# Designing a minibinder against an AbiEii/AbiGii family toxin

The target is a nucleotidyl transferase AbiEii/AbiGii toxin family protein from Campylobacterales.

Target sequence: MQEKDEKYIALYKTQDKILEIVARENLGLYLTGGTALQRFHFDTYRYSDDLDFFLLNNGDSNANAKEFGTFAQSLKNNAIDFKITTQSPYFMQVIINENNLKVDLVNDVVFHEDDFVKLDNGLIIDSIQNIFANKLETSISRNEARDLFDIYTMLKYTSVSVCKGFELLGKKTNIIPNDVINNIKQIELTKMATFKNVTFKNDSIRDDFVANFKDLINKRLTL

Starting binder sequence: SRRLRRIARLLQLFARIAQAHFQESGFDSAALAFNRHVSALIREPRERPVDVIGRVREIGAGFSPEAEEIAEEFVERHGDVLRL

Computed backbone of the complex, before any changes:
Amino acid sequence: MQEKDEKYIALYKTQDKILEIVARENLGLYLTGGTALQRFHFDTYRYSDDLDFFLLNNGDSNANAKEFGTFAQSLKNNAIDFKITTQSPYFMQVIINENNLKVDLVNDVVFHEDDFVKLDNGLIIDSIQNIFANKLETSISRNEARDLFDIYTMLKYTSVSVCKGFELLGKKTNIIPNDVINNIKQIELTKMATFKNVTFKNDSIRDDFVANFKDLINKRLTL
Amino acid sequence: SRRLRRIARLLQLFARIAQAHFQESGFDSAALAFNRHVSALIREPRERPVDVIGRVREIGAGFSPEAEEIAEEFVERHGDVLRL
Repeated sequence: MQEKDEKYIALYKTQDKILEIVARENLGLYLTGGTALQRFHFDTYRYSDDLDFFLLNNGDSNANAKEFGTFAQSLKNNAIDFKITTQSPYFMQVIINENNLKVDLVNDVVFHEDDFVKLDNGLIIDSIQNIFANKLETSISRNEARDLFDIYTMLKYTSVSVCKGFELLGKKTNIIPNDVINNIKQIELTKMATFKNVTFKNDSIRDDFVANFKDLINKRLTL
Repeated sequence: SRRLRRIARLLQLFARIAQAHFQESGFDSAALAFNRHVSALIREPRERPVDVIGRVREIGAGFSPEAEEIAEEFVERHGDVLRL
């Protein structure tokens, strides 16, 4: 067992403590982002550090403060040591002292059109299709290897629809699909110095990504 | 209209400036949500005057003190165009 595996076993236990509180107390949140994808749709192709929660009730700004306060109170009631680094009407970030786990809560104000995955314990997980649309959005604003890897794994290992992904993106943002496509198609993974921010499960997974990313993107990322 | 297209382009600039700041600060979910708040403002119907300056300030203050400062600087620089 490698040292990174032991680190993430511990971090995932800390994540699970927070996830169970959210689920058990039926907080108005759904889990999305890399952790939703890699832990709950996959069996960890890459390790994922953070928890990203979006508000289920995102149309009422007064509900934001109530939901954020309820989340913080739930942590206190369950004896979780944490600090709030930002608390604002549409965004709250806390750091869980155990393992320095970052937890983001946001109101993104867009209607969520795709189905959620609800776990037996009540935890609400974002869909692959919506996570894909969100990753298309983040890819235009930054060229981070972890986002590109997440796009790669969804295209390779799921039945995600590229057309539907851009349809959802167009309902959320003013981003032009061809700008995303051209940006991703121009990326040369062999020239990136950004892999330091990605912890692949193993070298075989990293090597597959580097070797096959360009061909898969050229084949699949079209309208 | 030509005036509405100019306002839309300025709001897109606002989103890009704030997005770069959030990503430098490690606020990845905030960057995504911020862009969506601005996109929603761009898409609002313009049948009557909308307080675009007030909405830019509200969006900035909605995320962080730094985003609020970005919004205030943006209003100072572009307020004449954003004011309808």

Every structure and outcome here reflects how a computational model sees the interface, and none was measured in a lab.

## The binder's loop and helix 2

Problem: Binder loop residue G26 hydrogen-bonds through its backbone to target K102. What does G26Q do?

Solution: Predicted binding is essentially unchanged, so the starting design remains the incumbent, the best so far. The backbone now also bonds to target Q93, while binder Q23 loses its bond to target S141.

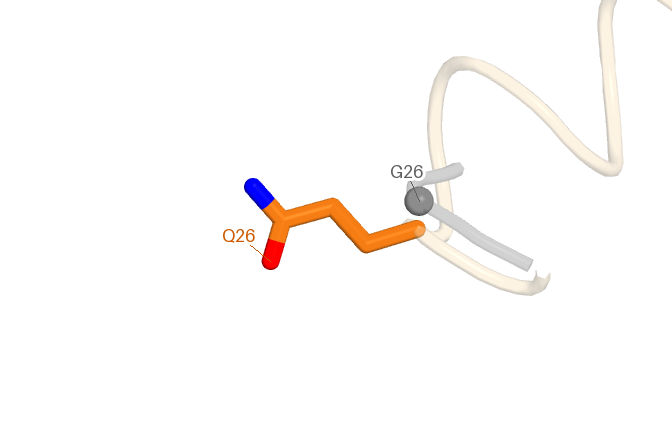
G26Q, with the old side chain gray and the new one orange; target residues, blue in other close-ups, are too distant to appear. Here and below, any dashes link polar atoms that lie close in one sampled model; a bond that most other predictions lack is treated as absent in the text.

Problem: In helix 2, binder A30 rests against target F91. How does A30R fare?

Solution: The edit is expected to hurt and is dropped. Arginine still touches F91, but binder G26 loses its bond to target K102. A long, charged side chain may fit poorly beside this aromatic ring.

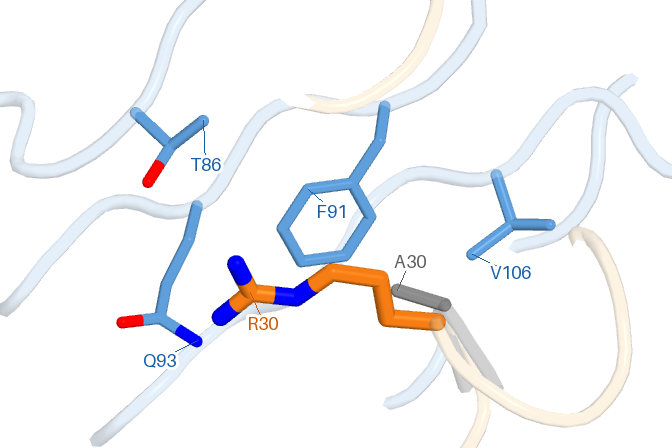
A30R with target T86, F91, Q93 and V106.

Problem: Binder R36 forms salt bridges with target D108 and E137, bonds to N134, and lies against V110 and K172. What follows from R36H?

Solution: Predicted binding is improved, and this variant becomes the incumbent. Histidine hydrogen-bonds to both acids and still touches V110 and K172. It probably satisfies the acids without holding a full positive charge beside the lysine.

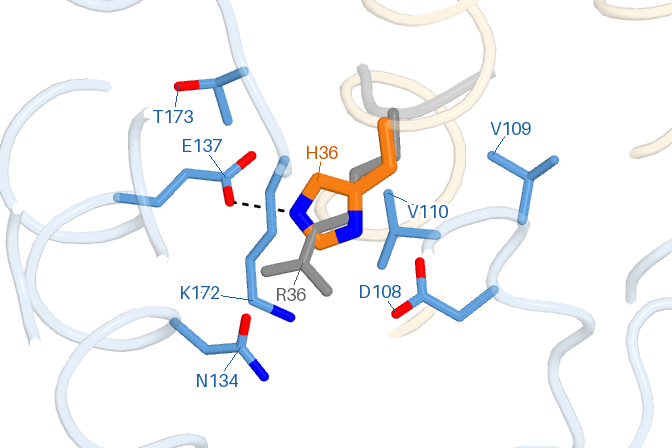
R36H among target D108, V110, N134, E137 and K172.

## Helix 3 and its neighboring helices

Problem: Binder A30 touches target F91, and binder G62 shares a backbone hydrogen bond with target Y90. What happens with A30F/G62H?

Solution: Predicted affinity is much lower. Both contacts survive, and H62 adds contact with target S88, P89 and Y90. Bulk may be unwelcome at these small positions, but neither edit can be blamed alone.

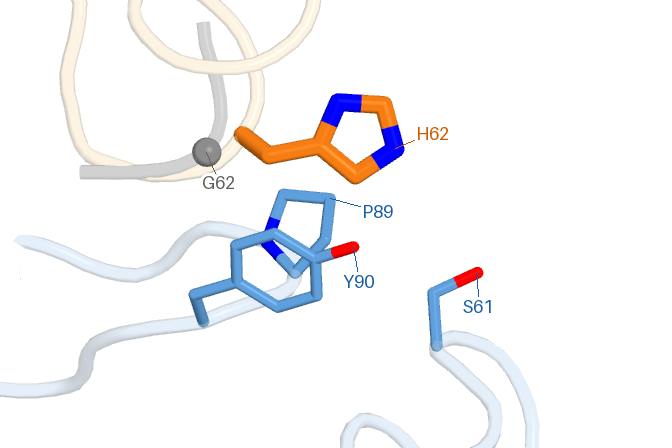
G62H beside target S61, P89 and Y90.

Problem: Binder E58 hydrogen-bonds to target Y90, while binder F63 nestles against target Y90 and F91. How does E58D/F63I compare with the incumbent?

Solution: The predicted effect is strongly negative. The shorter D58 makes no lasting contact, and I63 keeps Y90 but loses F91. Either loss could matter.

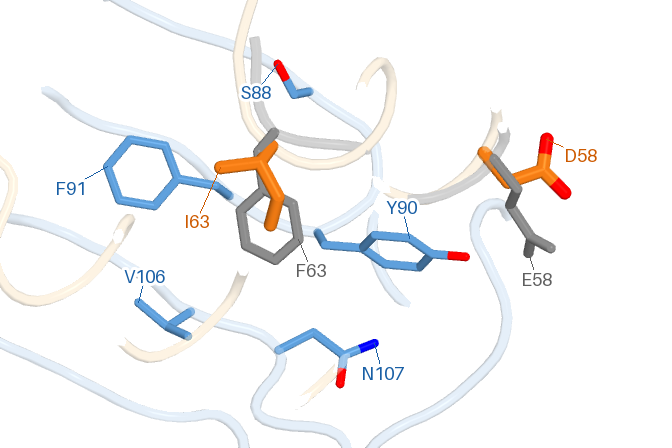
E58D/F63I with target S88, Y90 and F91.

Problem: Binder Q12, in helix 1, only grazes target N174. Does Q12L matter?

Solution: Predicted binding stays about level, so the edit is not kept. Leucine finds no steady partner, suggesting that this position is peripheral.

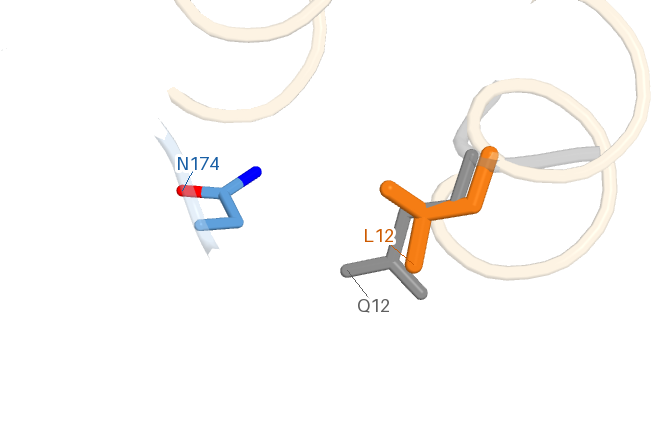
Q12L near target N174.

Problem: Binder H37 lies against target Y90 and V109 and bonds to the N107 backbone, while binder E58 bonds to Y90. What does H37F/E58I do?

Solution: Predicted binding is sharply reduced. The binder cannot be placed reliably, so its new contacts are unknown. Both edits remove hydrogen-bonding groups, a plausible cause, though their effects cannot be separated.

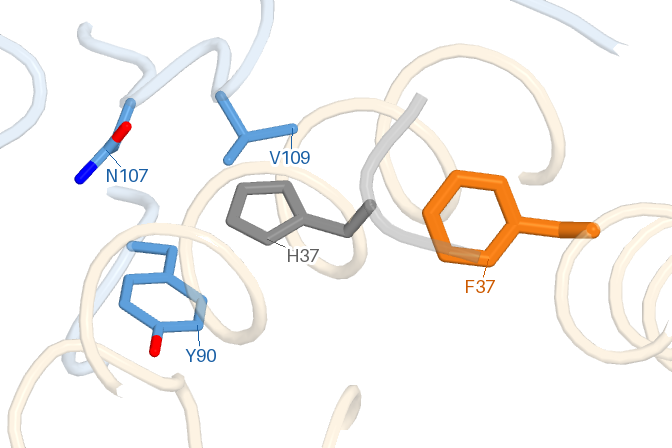
H37F, overlaid on the earlier design's pose, with target Y90, N107 and V109.

Problem: Binder A61 brushes target S88 and P89, and binder F63 sits against target Y90 and F91. What comes of A61G/F63M?

Solution: The pair is expected to hurt considerably. G61 remains marginal, while M63 loses F91. That loss is the likelier cause, although this variant alone cannot establish it.

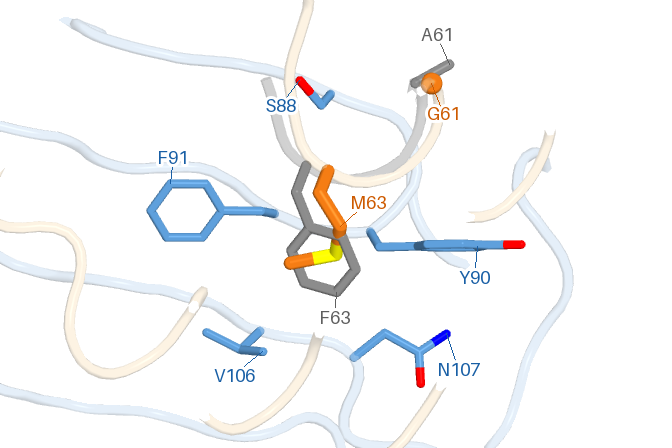
A61G/F63M with target S88, Y90 and F91.

Problem: Binder G62 meets target Y90 backbone to backbone. What is the effect of G62S?

Solution: Predicted affinity is lower. Serine keeps that bond and gains a backbone bond to target S88, but binder H37 and E58 lose their bonds to target N107 and Y90, respectively. Even a small side chain may disturb this close approach.

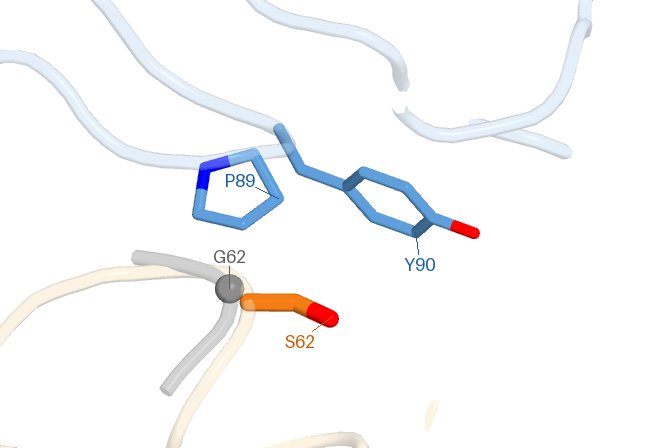
G62S beside target P89 and Y90.

Problem: G62E puts an acid in place of the same glycine bonded to target Y90. How does it fare?

Solution: Predicted binding is greatly reduced. Glutamate leans on target P89 and Y90, and binder H37 again loses its bond to target N107. Every replacement tried here adds contacts without a predicted gain, suggesting that glycine's small size or backbone freedom matters more.

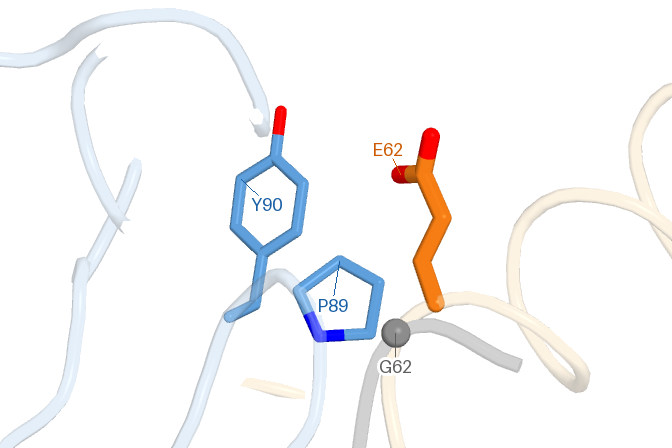
G62E beside target P89 and Y90.

## Around target F91

Problem: In the incumbent, binder loop residue F27 covers target T86, F91 and Q93. What does F27L change?

Solution: The predicted effect is roughly neutral, and the incumbent stays. Leucine touches only F91, so the ring's wider coverage appears dispensable.

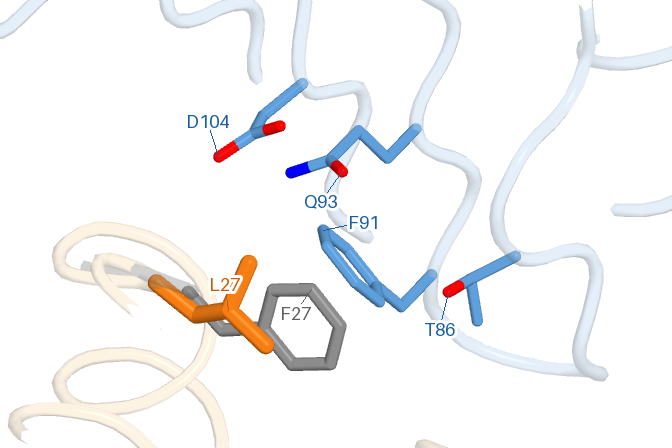
F27L with target T86, F91, Q93 and D104.

Problem: Binder F63 contacts target Y90 and F91, and its backbone bonds to S88. What does F63M do alone?

Solution: Predicted affinity is far lower, even without A61G. Methionine retains S88 and Y90 but misses F91. A flexible chain apparently cannot replace a flat ring against this aromatic pair.

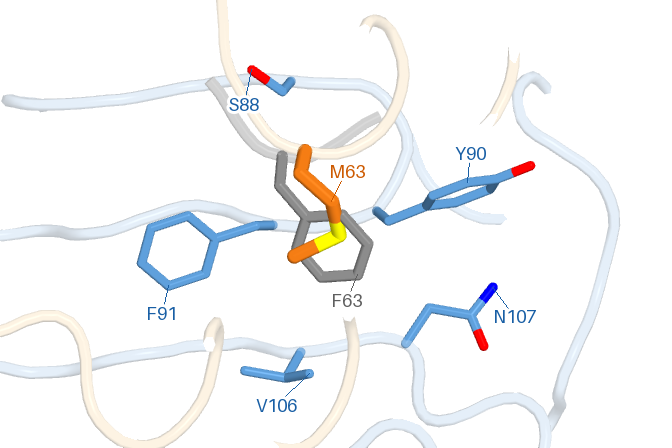
F63M with target S88, Y90 and F91.

Problem: F63S swaps that same ring, lying against target Y90 and F91, for a small polar group. What is the result?

Solution: Predicted binding is reduced. Serine only skims target S88, Y90 and F91, again suggesting that the ring matters. The contacts do not explain why serine costs less than methionine.

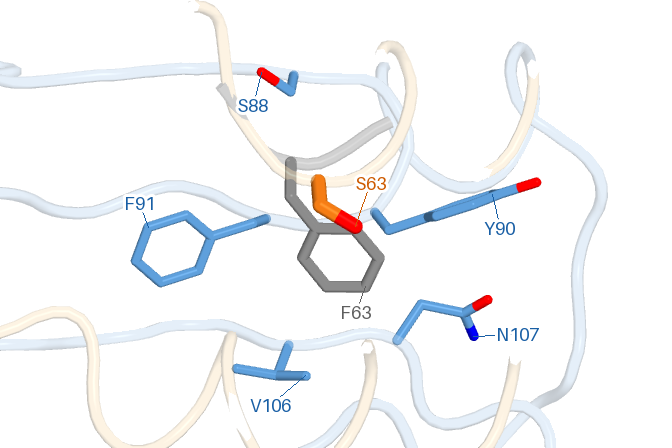
F63S with target S88, Y90 and F91.

Problem: Binder A30 touches target F91, and binder E58 bonds to target Y90. How does A30K/E58A compare?

Solution: The predicted effect is negative. K30 stays on F91, but binder F27 loses target F91 and Q93, and A58 hardly reaches Y90. Lysine may displace the loop, or the missing hydrogen bond may be responsible.

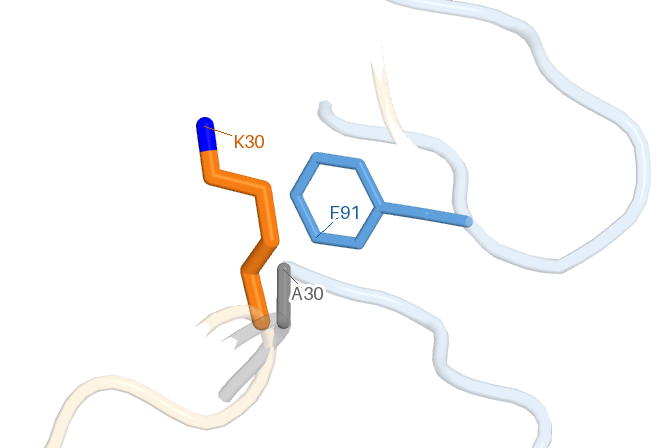
A30K beside target F91.

## Along helix 2 and the loop before it

Problem: Binder D28 forms salt bridges with target R142 and R146. What does the longer acid of D28E bring?

Solution: Predicted binding is about the same, so aspartate stays. Glutamate keeps both bridges, though it comes near the like charge of target D50. Either length seems able to serve the arginines.

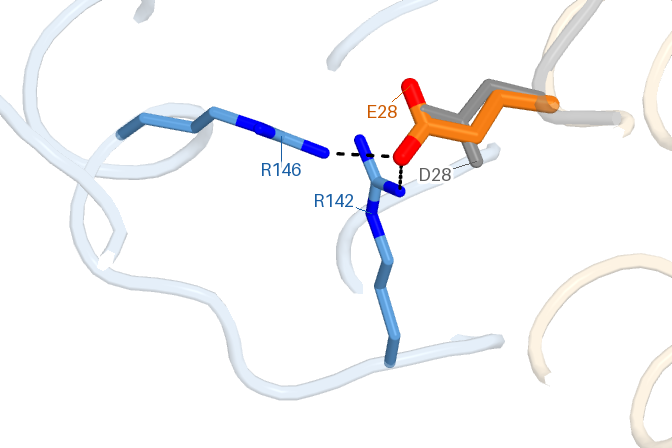
D28E with target R142 and R146.

Problem: Binder F27 covers target T86, F91 and Q93, while binder H37 touches target Y90 and V109 and bonds to the N107 backbone. What does F27M/H37Y do?

Solution: Predicted affinity is higher, making this variant the incumbent. M27 touches only F91. Y37 preserves the histidine's contacts, reaches target D108 and adds a hydrogen bond to N107. A ring with a hydroxyl plausibly suits this partly polar patch, but neither edit was tried alone.

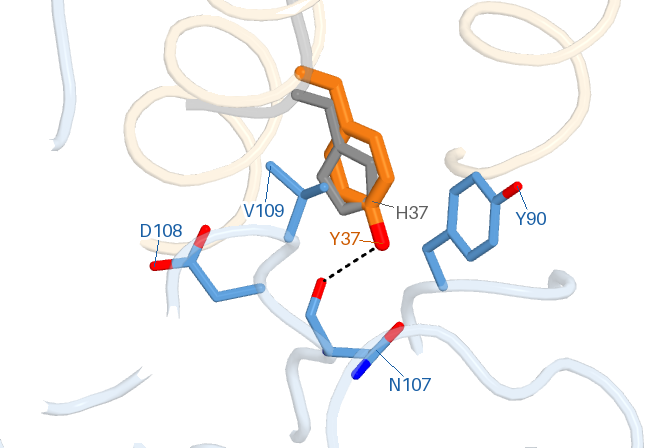
H37Y with target Y90, N107, D108 and V109.

## The whole interface

The best design carries F27M/R36H/H37Y. Its predicted binding is greatly improved over the start, and its interface is modelled with confidence.

Final binder sequence: SRRLRRIARLLQLFARIAQAHFQESGMDSAALAFNHYVSALIREPRERPVDVIGRVREIGAGFSPEAEEIAEEFVERHGDVLRL

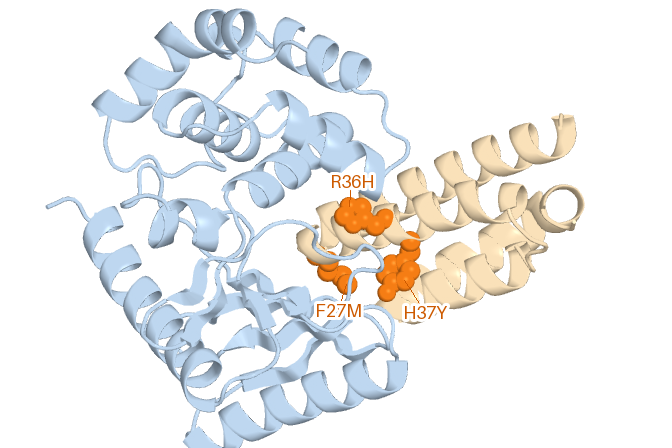
The final complex, with the target pale blue, the binder pale orange and the side chains of F27M/R36H/H37Y as orange spheres.

The predictions favor a close fit around target Y90 and F91: phenylalanine at binder position 63, glycine at 62 and a small residue such as alanine at 30. At binder position 36 they prefer histidine to arginine, probably because the target's acids sit beside a lysine. A ring that can hydrogen-bond at 37 and glutamate at 58 also look favorable, although that evidence comes from paired edits.

Binder position 27 tolerates several hydrophobic side chains, and position 28 accepts either acid opposite target R142 and R146. Binder Q23, L32, N35, S39 and R43 also contact the target but were never varied.

The predictions argue against adding a side chain at 62, removing the ring at 63, placing a long positive residue at 30, or stripping the hydrogen-bonding groups from 37 and 58 together.